Editing a minibinder against a mussel galaxin-like protein

Our target was a galaxin-like repeats domain-containing protein from Mytilus, possibly just one domain of it. Here is its sequence: MDKCKGAIAFSFFLLLCTPLIQQSEAAVCGTRWYNPSFKTCCNGVLNTFRQRGCCGTVAYNPDFKTCCNGVLNTFKQRGCCGTVAYNPDFKTCCNGVLNTFKQRACCGTVAYNPSFKRCCHGVFC

The site was a series of loops, with phenylalanines set among polar and charged residues. We began with this 67-residue minibinder, which faced those loops with two helices: SREELRELARLYRRRRRYYLRQIASTARKIAAAGGESEDLQNMFAQYVRELRNARREYRQERRRILN

Predicted structure:
């Protein structure tokens, strides 16, 4: 392996030698050393698989799951209502309360259609 | 009212159509992956669950409006 010697003490060839030394990629998670190519550190907690996201201390794949306010939901959705992931095309979040239907307005925590009902200071009137 | 029932039916049909498409699409992805992806299997199961829930929620709300 004359590549390192072929550098002739120049920094450019030293960079070419570094890809063969993978153990220099070690990192620290809390008090533990680990290889970030194989594991994920989330808020000081070492997770056993490499993943692209953290939800609190838990590593996860955001292509398939959703983190809502530190709570990991087991499926991908485009919105959060408090800790609950949901599809905003089909449901409505009113002041942190998930309502079962897509509606145009909120009356307090209750989603409703203003064409059918009236809301007065957060109460149906 | 009849207007409320018509709107409810429209909302349900849109949601049903979406979940049926996602179920079919995810089934094709599972087949292309040889059935080996736990993530895709979980996605498929979730869409089936969402479709079942949508039907239940529609029927419950329809009853409430009729009563």
């Amino acid at each position: 392996m004359d590549k390192c010697k072929g550098a002739i003490a120049f920094s450019f060839f030293l960079l070419l030698c570094t890809p063969l030394i993978q153990q220099s990629e070690a990192a620290v998670c809390g008090t533990r050393w680990y290889n970030p190519s194989f594991k994920t550190c989330c808020n000081g907690v070492l997770n056993t698989f490499r993943q692209r996201g953290c939800c609190g201390t838990v590593a996860y794949n955001p292509d398939f799951k959703t983190c809502c306010n530190g709570v990991l939901n087991t499926f991908k959705q485009r919105g959060c209502c408090g800790t609950v992931a949901y599809n905003p095309d089909f449901k409505t979040c009113c002041n942190g309360v998930l309502n079962t239907f897509k509606q145009r307005a909120c009356c307090g925590t209750v989603a409703y259609n203003p064409s059918f009902k009236r809301c007065c200071h957060g109460v149906f009137c | 009212s009849r207007e409320e029932l018509r709107e409810l039916a429209r909302l349900y049909r849109r949601r049903r159509r979406y979940y049926l498409r996602q179920i079919a699409s995810t089934a094709r992805k599972i087949a292309a992956a040889g059935g080996e992806s736990e993530d895709l299997q979980n996605m498929f199961a979730q869409y089936v669950r969402e479709l079942r829930n949508a039907r239940r929620e529609y029927r419950q709300e329809r009853r409430r409006i009729l009563n």

Every structure and binding outcome I describe was computed, and none was measured. Each design was made from the best one so far, the incumbent, and compared with it.

The first edit was Q46E, in the binder's second helix, and its predicted interface was about as good as the incumbent's. Gln46 had rested against the target's Phe75. Glutamate kept that contact and added a hydrogen bond to the target's Thr74, perhaps offset by the cost of partly burying a charge. Glutamine stayed.

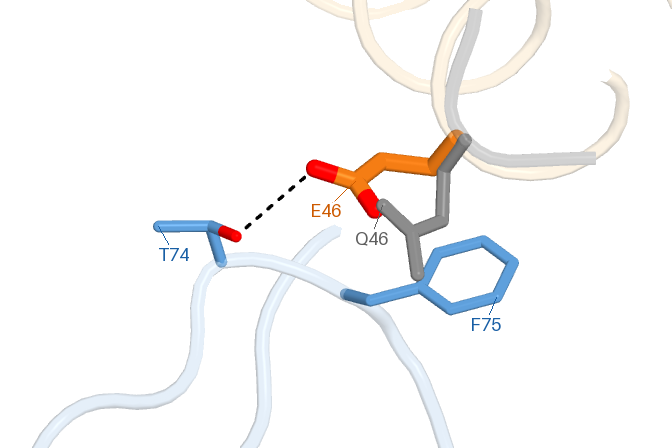
Q46E is shown with the old side chain gray, the new one orange, and target Thr74 and Phe75 blue. These views use one predicted model apiece and draw its polar contacts as dashes; a bond that most other predictions lack is treated as absent in the text.

With E61I, farther along that helix, predicted binding appeared diminished. Glu61 had lain against the target's Phe101. Isoleucine might seem a natural partner for a ring, but this design could not be placed reliably, so contacts cannot explain the loss. Glutamate remained.

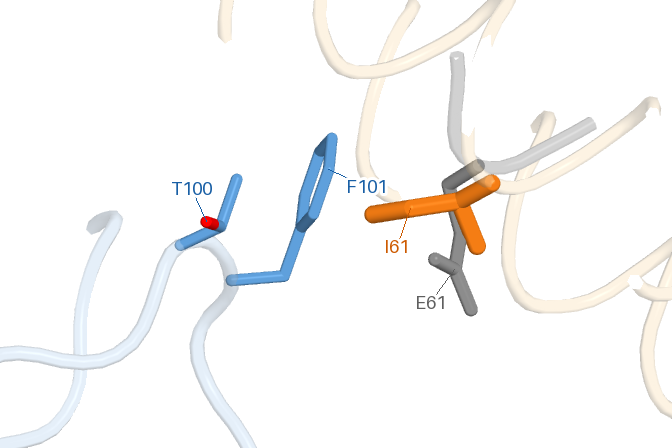
E61I is shown beside target Thr100 and Phe101.

Q46N gave a binder predicted to be tighter than the incumbent. Asparagine, one carbon shorter than glutamine, still met the target's Phe75 and now hydrogen-bonded to the backbone of Thr74. The binder's Leu40 also gained contact with target Phe64. The shorter amide probably suited the distance to that loop, and this design became the incumbent.

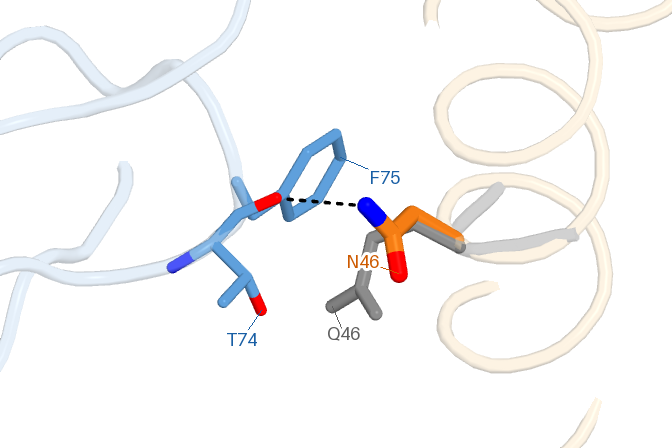
Q46N is shown beside target Thr74 and Phe75.

Relative to that incumbent, D39F in the second helix made the modelled interaction far weaker. Asp39 had touched the target's Phe64. A second ring may have been too bulky there, but no dependable arrangement emerged to check that against. The edit was dropped.

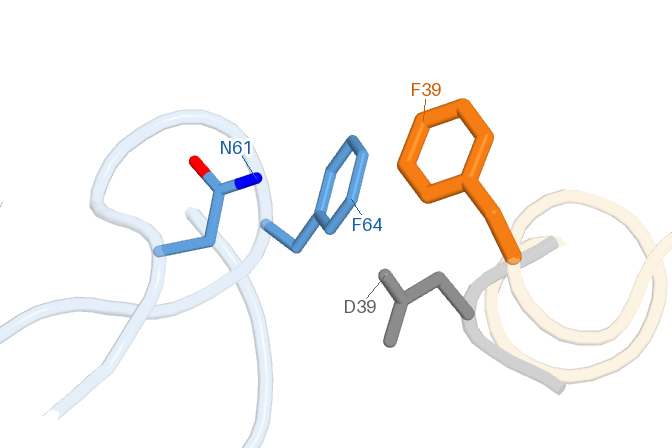
D39F is shown beside target Asn61 and Phe64.

Following D39H, the complex was predicted to be far less stable. Histidine met the target's Phe64 as aspartate had, but the binder's Leu40 lost touch with it. Both replacements suggested that this position preferred something small or negatively charged, and Asp39 stayed.

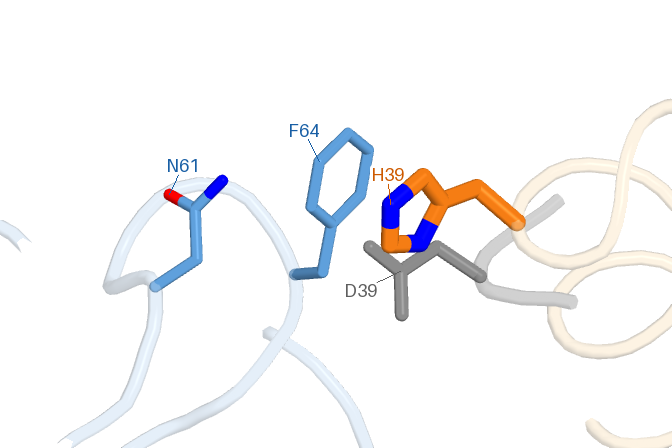
D39H is shown beside target Asn61 and Phe64.

For M43D, one helical turn along, the computed interface was better than the incumbent's. Aspartate kept methionine's contact with the target's Phe64, while the binder's Asn42 gained a hydrogen bond to the backbone of target Thr74. A shorter side chain may have let the helix settle against that loop. The incumbent now carried Q46N and M43D.

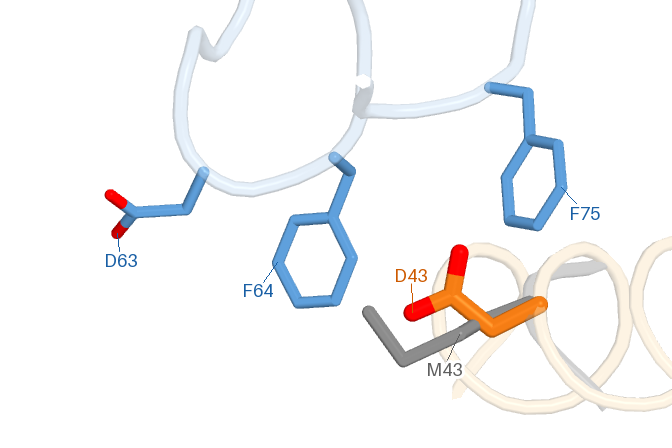
M43D is shown beside target Asp63, Phe64 and Phe75.

In the presence of D43F, modelled binding appeared greatly diminished. Phenylalanine reached beyond the target's Phe64 to touch Phe75 and Lys76 too. However, the binder's Asn42 lost its backbone bond, and its Glu50 lost contact with Phe75. The ring seemed to gain contacts at its neighbours' expense, and aspartate was retained.

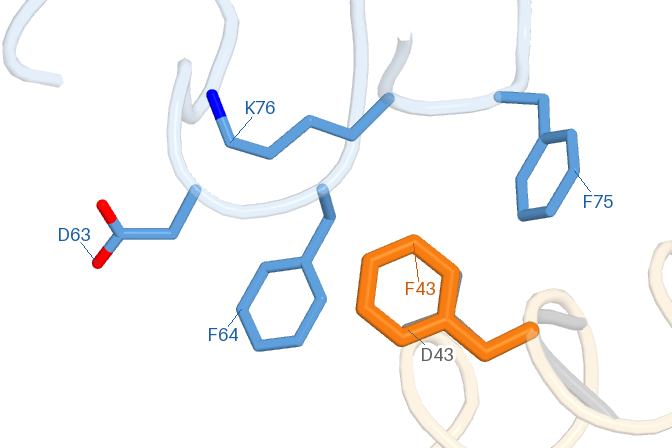
D43F is shown beside target Asp63, Phe64, Phe75 and Lys76.

E61D yielded a binder expected to be looser than the incumbent. Aspartate kept the contact with target Phe101 and added a hydrogen bond to Thr100, but the binder's Glu50 came away from target Phe75. Keeping the charge was apparently not enough, so glutamate's reach may have mattered. Glu61 stayed.

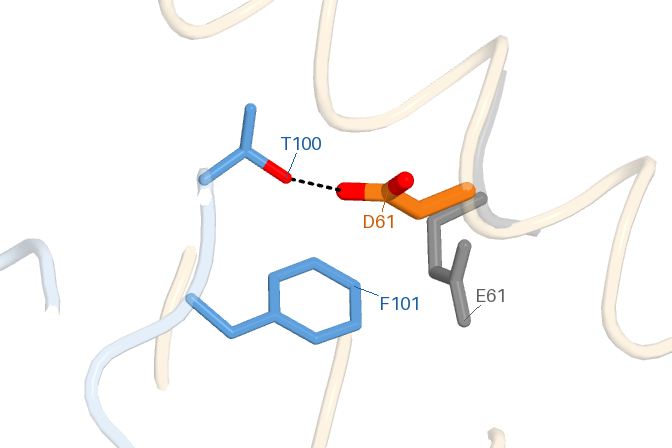
E61D is shown beside target Thr100 and Phe101.

Compared with the incumbent, E3R in the first helix made the predicted interaction neither stronger nor weaker. Both side chains leaned on the target's Phe116, suggesting that this contact cared little about the sign of the charge. The edit was not kept.

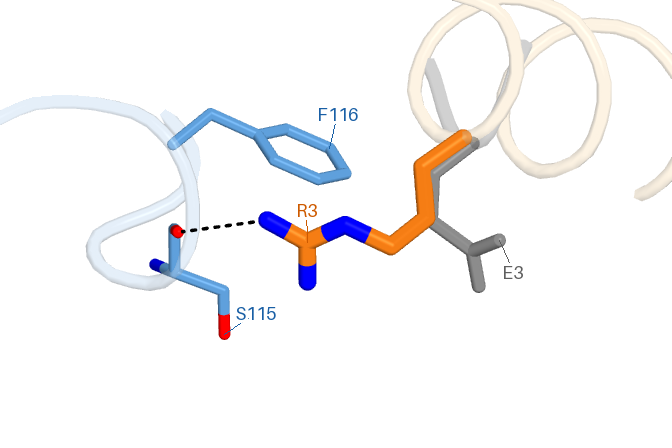
E3R is shown beside target Ser115 and Phe116.

After R15I, also in the first helix, the modelled complex was less stable. Arginine had touched the target's Phe90 and hydrogen-bonded to the backbone of Thr100, despite sitting near the positive Lys91. Isoleucine removed that repulsion and touched both Phe90 and Phe101, but its side chain could not make the bond. The binder shifted, separating its Tyr19 from target Phe90 and its Asp43 from target Phe64, and breaking its Glu57 salt bridge to Lys91. Arginine probably helped align the binder, and it stayed.

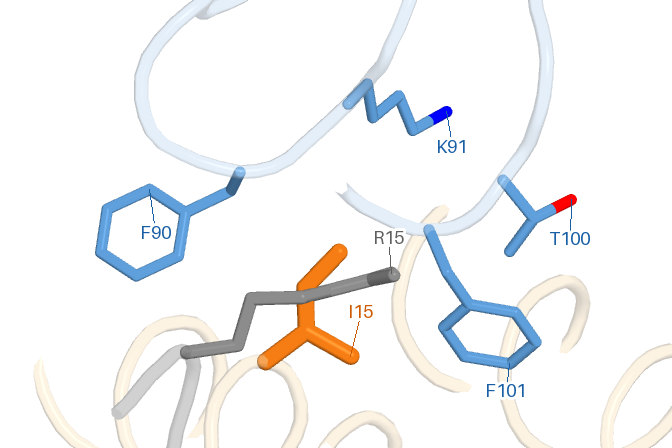
R15I is shown beside target Phe90, Lys91, Thr100 and Phe101.

For N46Q, which restored the original glutamine, the predicted interface was far worse than the incumbent's. Contact with target Phe75 survived, but the bond to the Thr74 backbone did not. The binder moved, and its Asp43 and Glu50 left target Phe64 and Phe75, respectively. This again pointed to the amide's reach, and Asn46 remained.

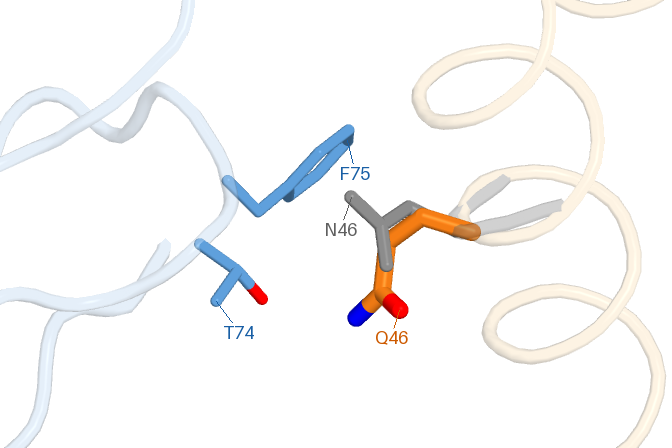
N46Q is shown beside target Thr74 and Phe75.

With Y18V in the first helix, computed binding appeared reduced. Valine still touched the target's Phe90, but a small branched side chain presumably covered it less well than tyrosine's ring had. The salt bridge from binder Glu57 to target Lys91 also disappeared. Tyrosine was kept.

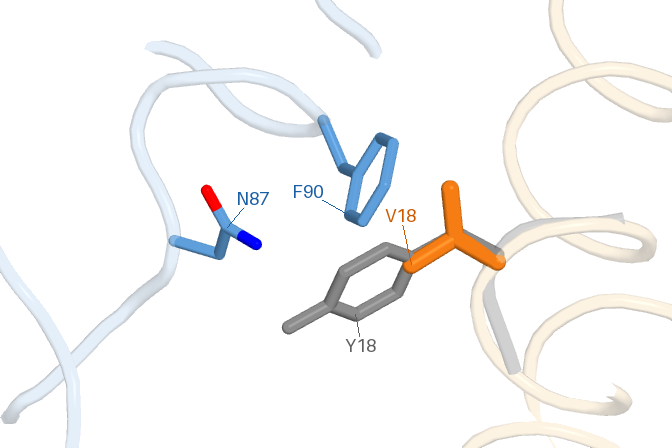
Y18V is shown beside target Asn87 and Phe90.

N46M produced a binder predicted to be much looser than the incumbent. Methionine touched target Phe75, but neither it nor the binder's Asn42 bonded to the Thr74 backbone. The binder's Asp43 and Tyr47 also lost their contacts with target Phe64 and Phe75. New contacts from binder Arg14 to target Phe90 and binder Arg49 to Phe75 evidently did not compensate, and the edit was discarded.

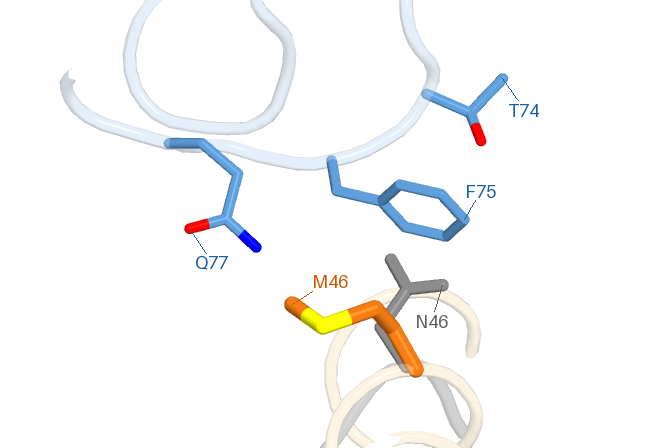
N46M is shown beside target Thr74, Phe75 and Gln77.

Against the incumbent, E7D in the first helix left the modelled interaction about as strong. Aspartate preserved both the hydrogen bond to target Asn113 and the contact with Phe116. The binder's Glu57 lost its salt bridge here too, which suggested that the bridge alone did not explain the earlier losses. Glu7 stayed.

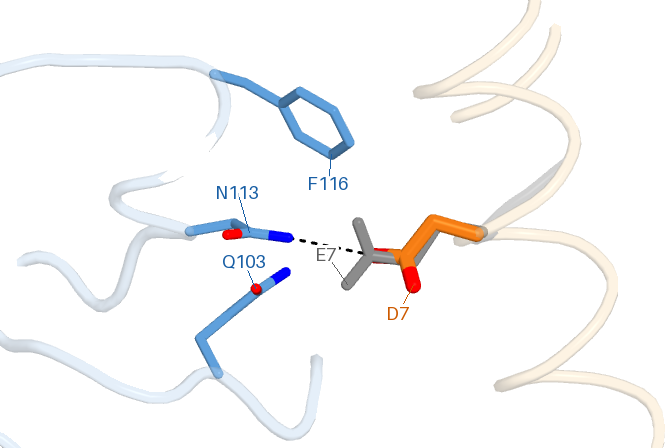
E7D is shown beside target Gln103, Asn113 and Phe116.

Following N46A, the computed complex was far less stable. Alanine still touched the target's Phe75 but had no amide to offer the Thr74 backbone. With no other contacts lost, this was the clearest sign that the hydrogen bond mattered. Asparagine was retained.

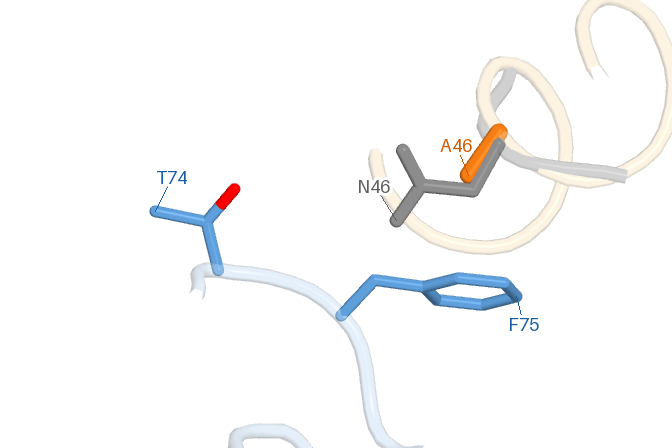
N46A is shown beside target Thr74 and Phe75.

For L40F in the second helix, the predicted interface was roughly level with the incumbent's. Leucine had only grazed the target's Phe64, whereas phenylalanine sat against it. The added contact brought no evident benefit, and the incumbent stood.

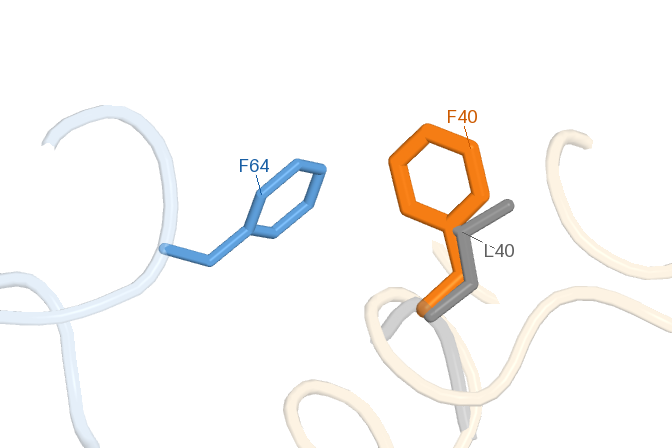
L40F is shown beside target Phe64.

The best design therefore carried Q46N and M43D. It was predicted to bind far better than the starting design, with moderate confidence in its modelled interface. Here is its sequence: SREELRELARLYRRRRRYYLRQIASTARKIAAAGGESEDLQNDFANYVRELRNARREYRQERRRILN

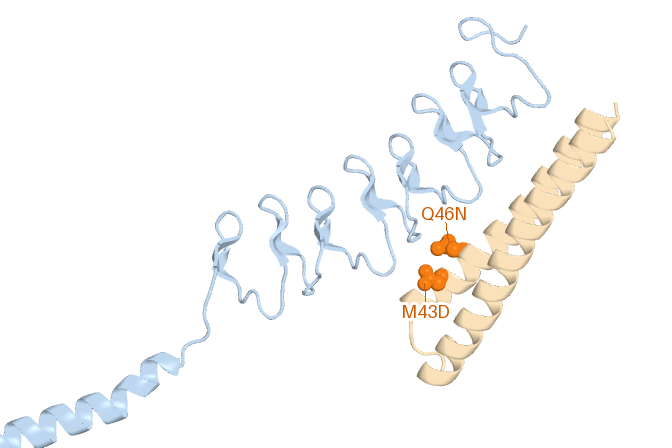
The final complex is shown with the target pale blue, the binder pale orange, and the side chains changed by Q46N and M43D as orange spheres.

So what did this target want? Most clearly, the predictions favored short polar side chains where the second helix met the target's Phe64, Thr74 and Phe75. That meant asparagine at binder position 46, joining Asn42 in bonding to the Thr74 backbone, and aspartate at positions 39 and 43. Elsewhere, they favored Arg15 reaching the target's Thr100 backbone, aromatic Tyr18 against its Phe90, and the longer acid, Glu61, against its Phe101. Binder positions 3, 7 and 40 each tolerated the one alternative tried.

The predictions argued against rings at positions 39 and 43, against glutamine, methionine or alanine at 46, and against branched hydrophobic replacements at 15, 18 and 61. For all the phenylalanines in this site, no edit that made the binder more hydrophobic improved predicted binding. Both gains came with a new hydrogen bond to the backbone of a target loop.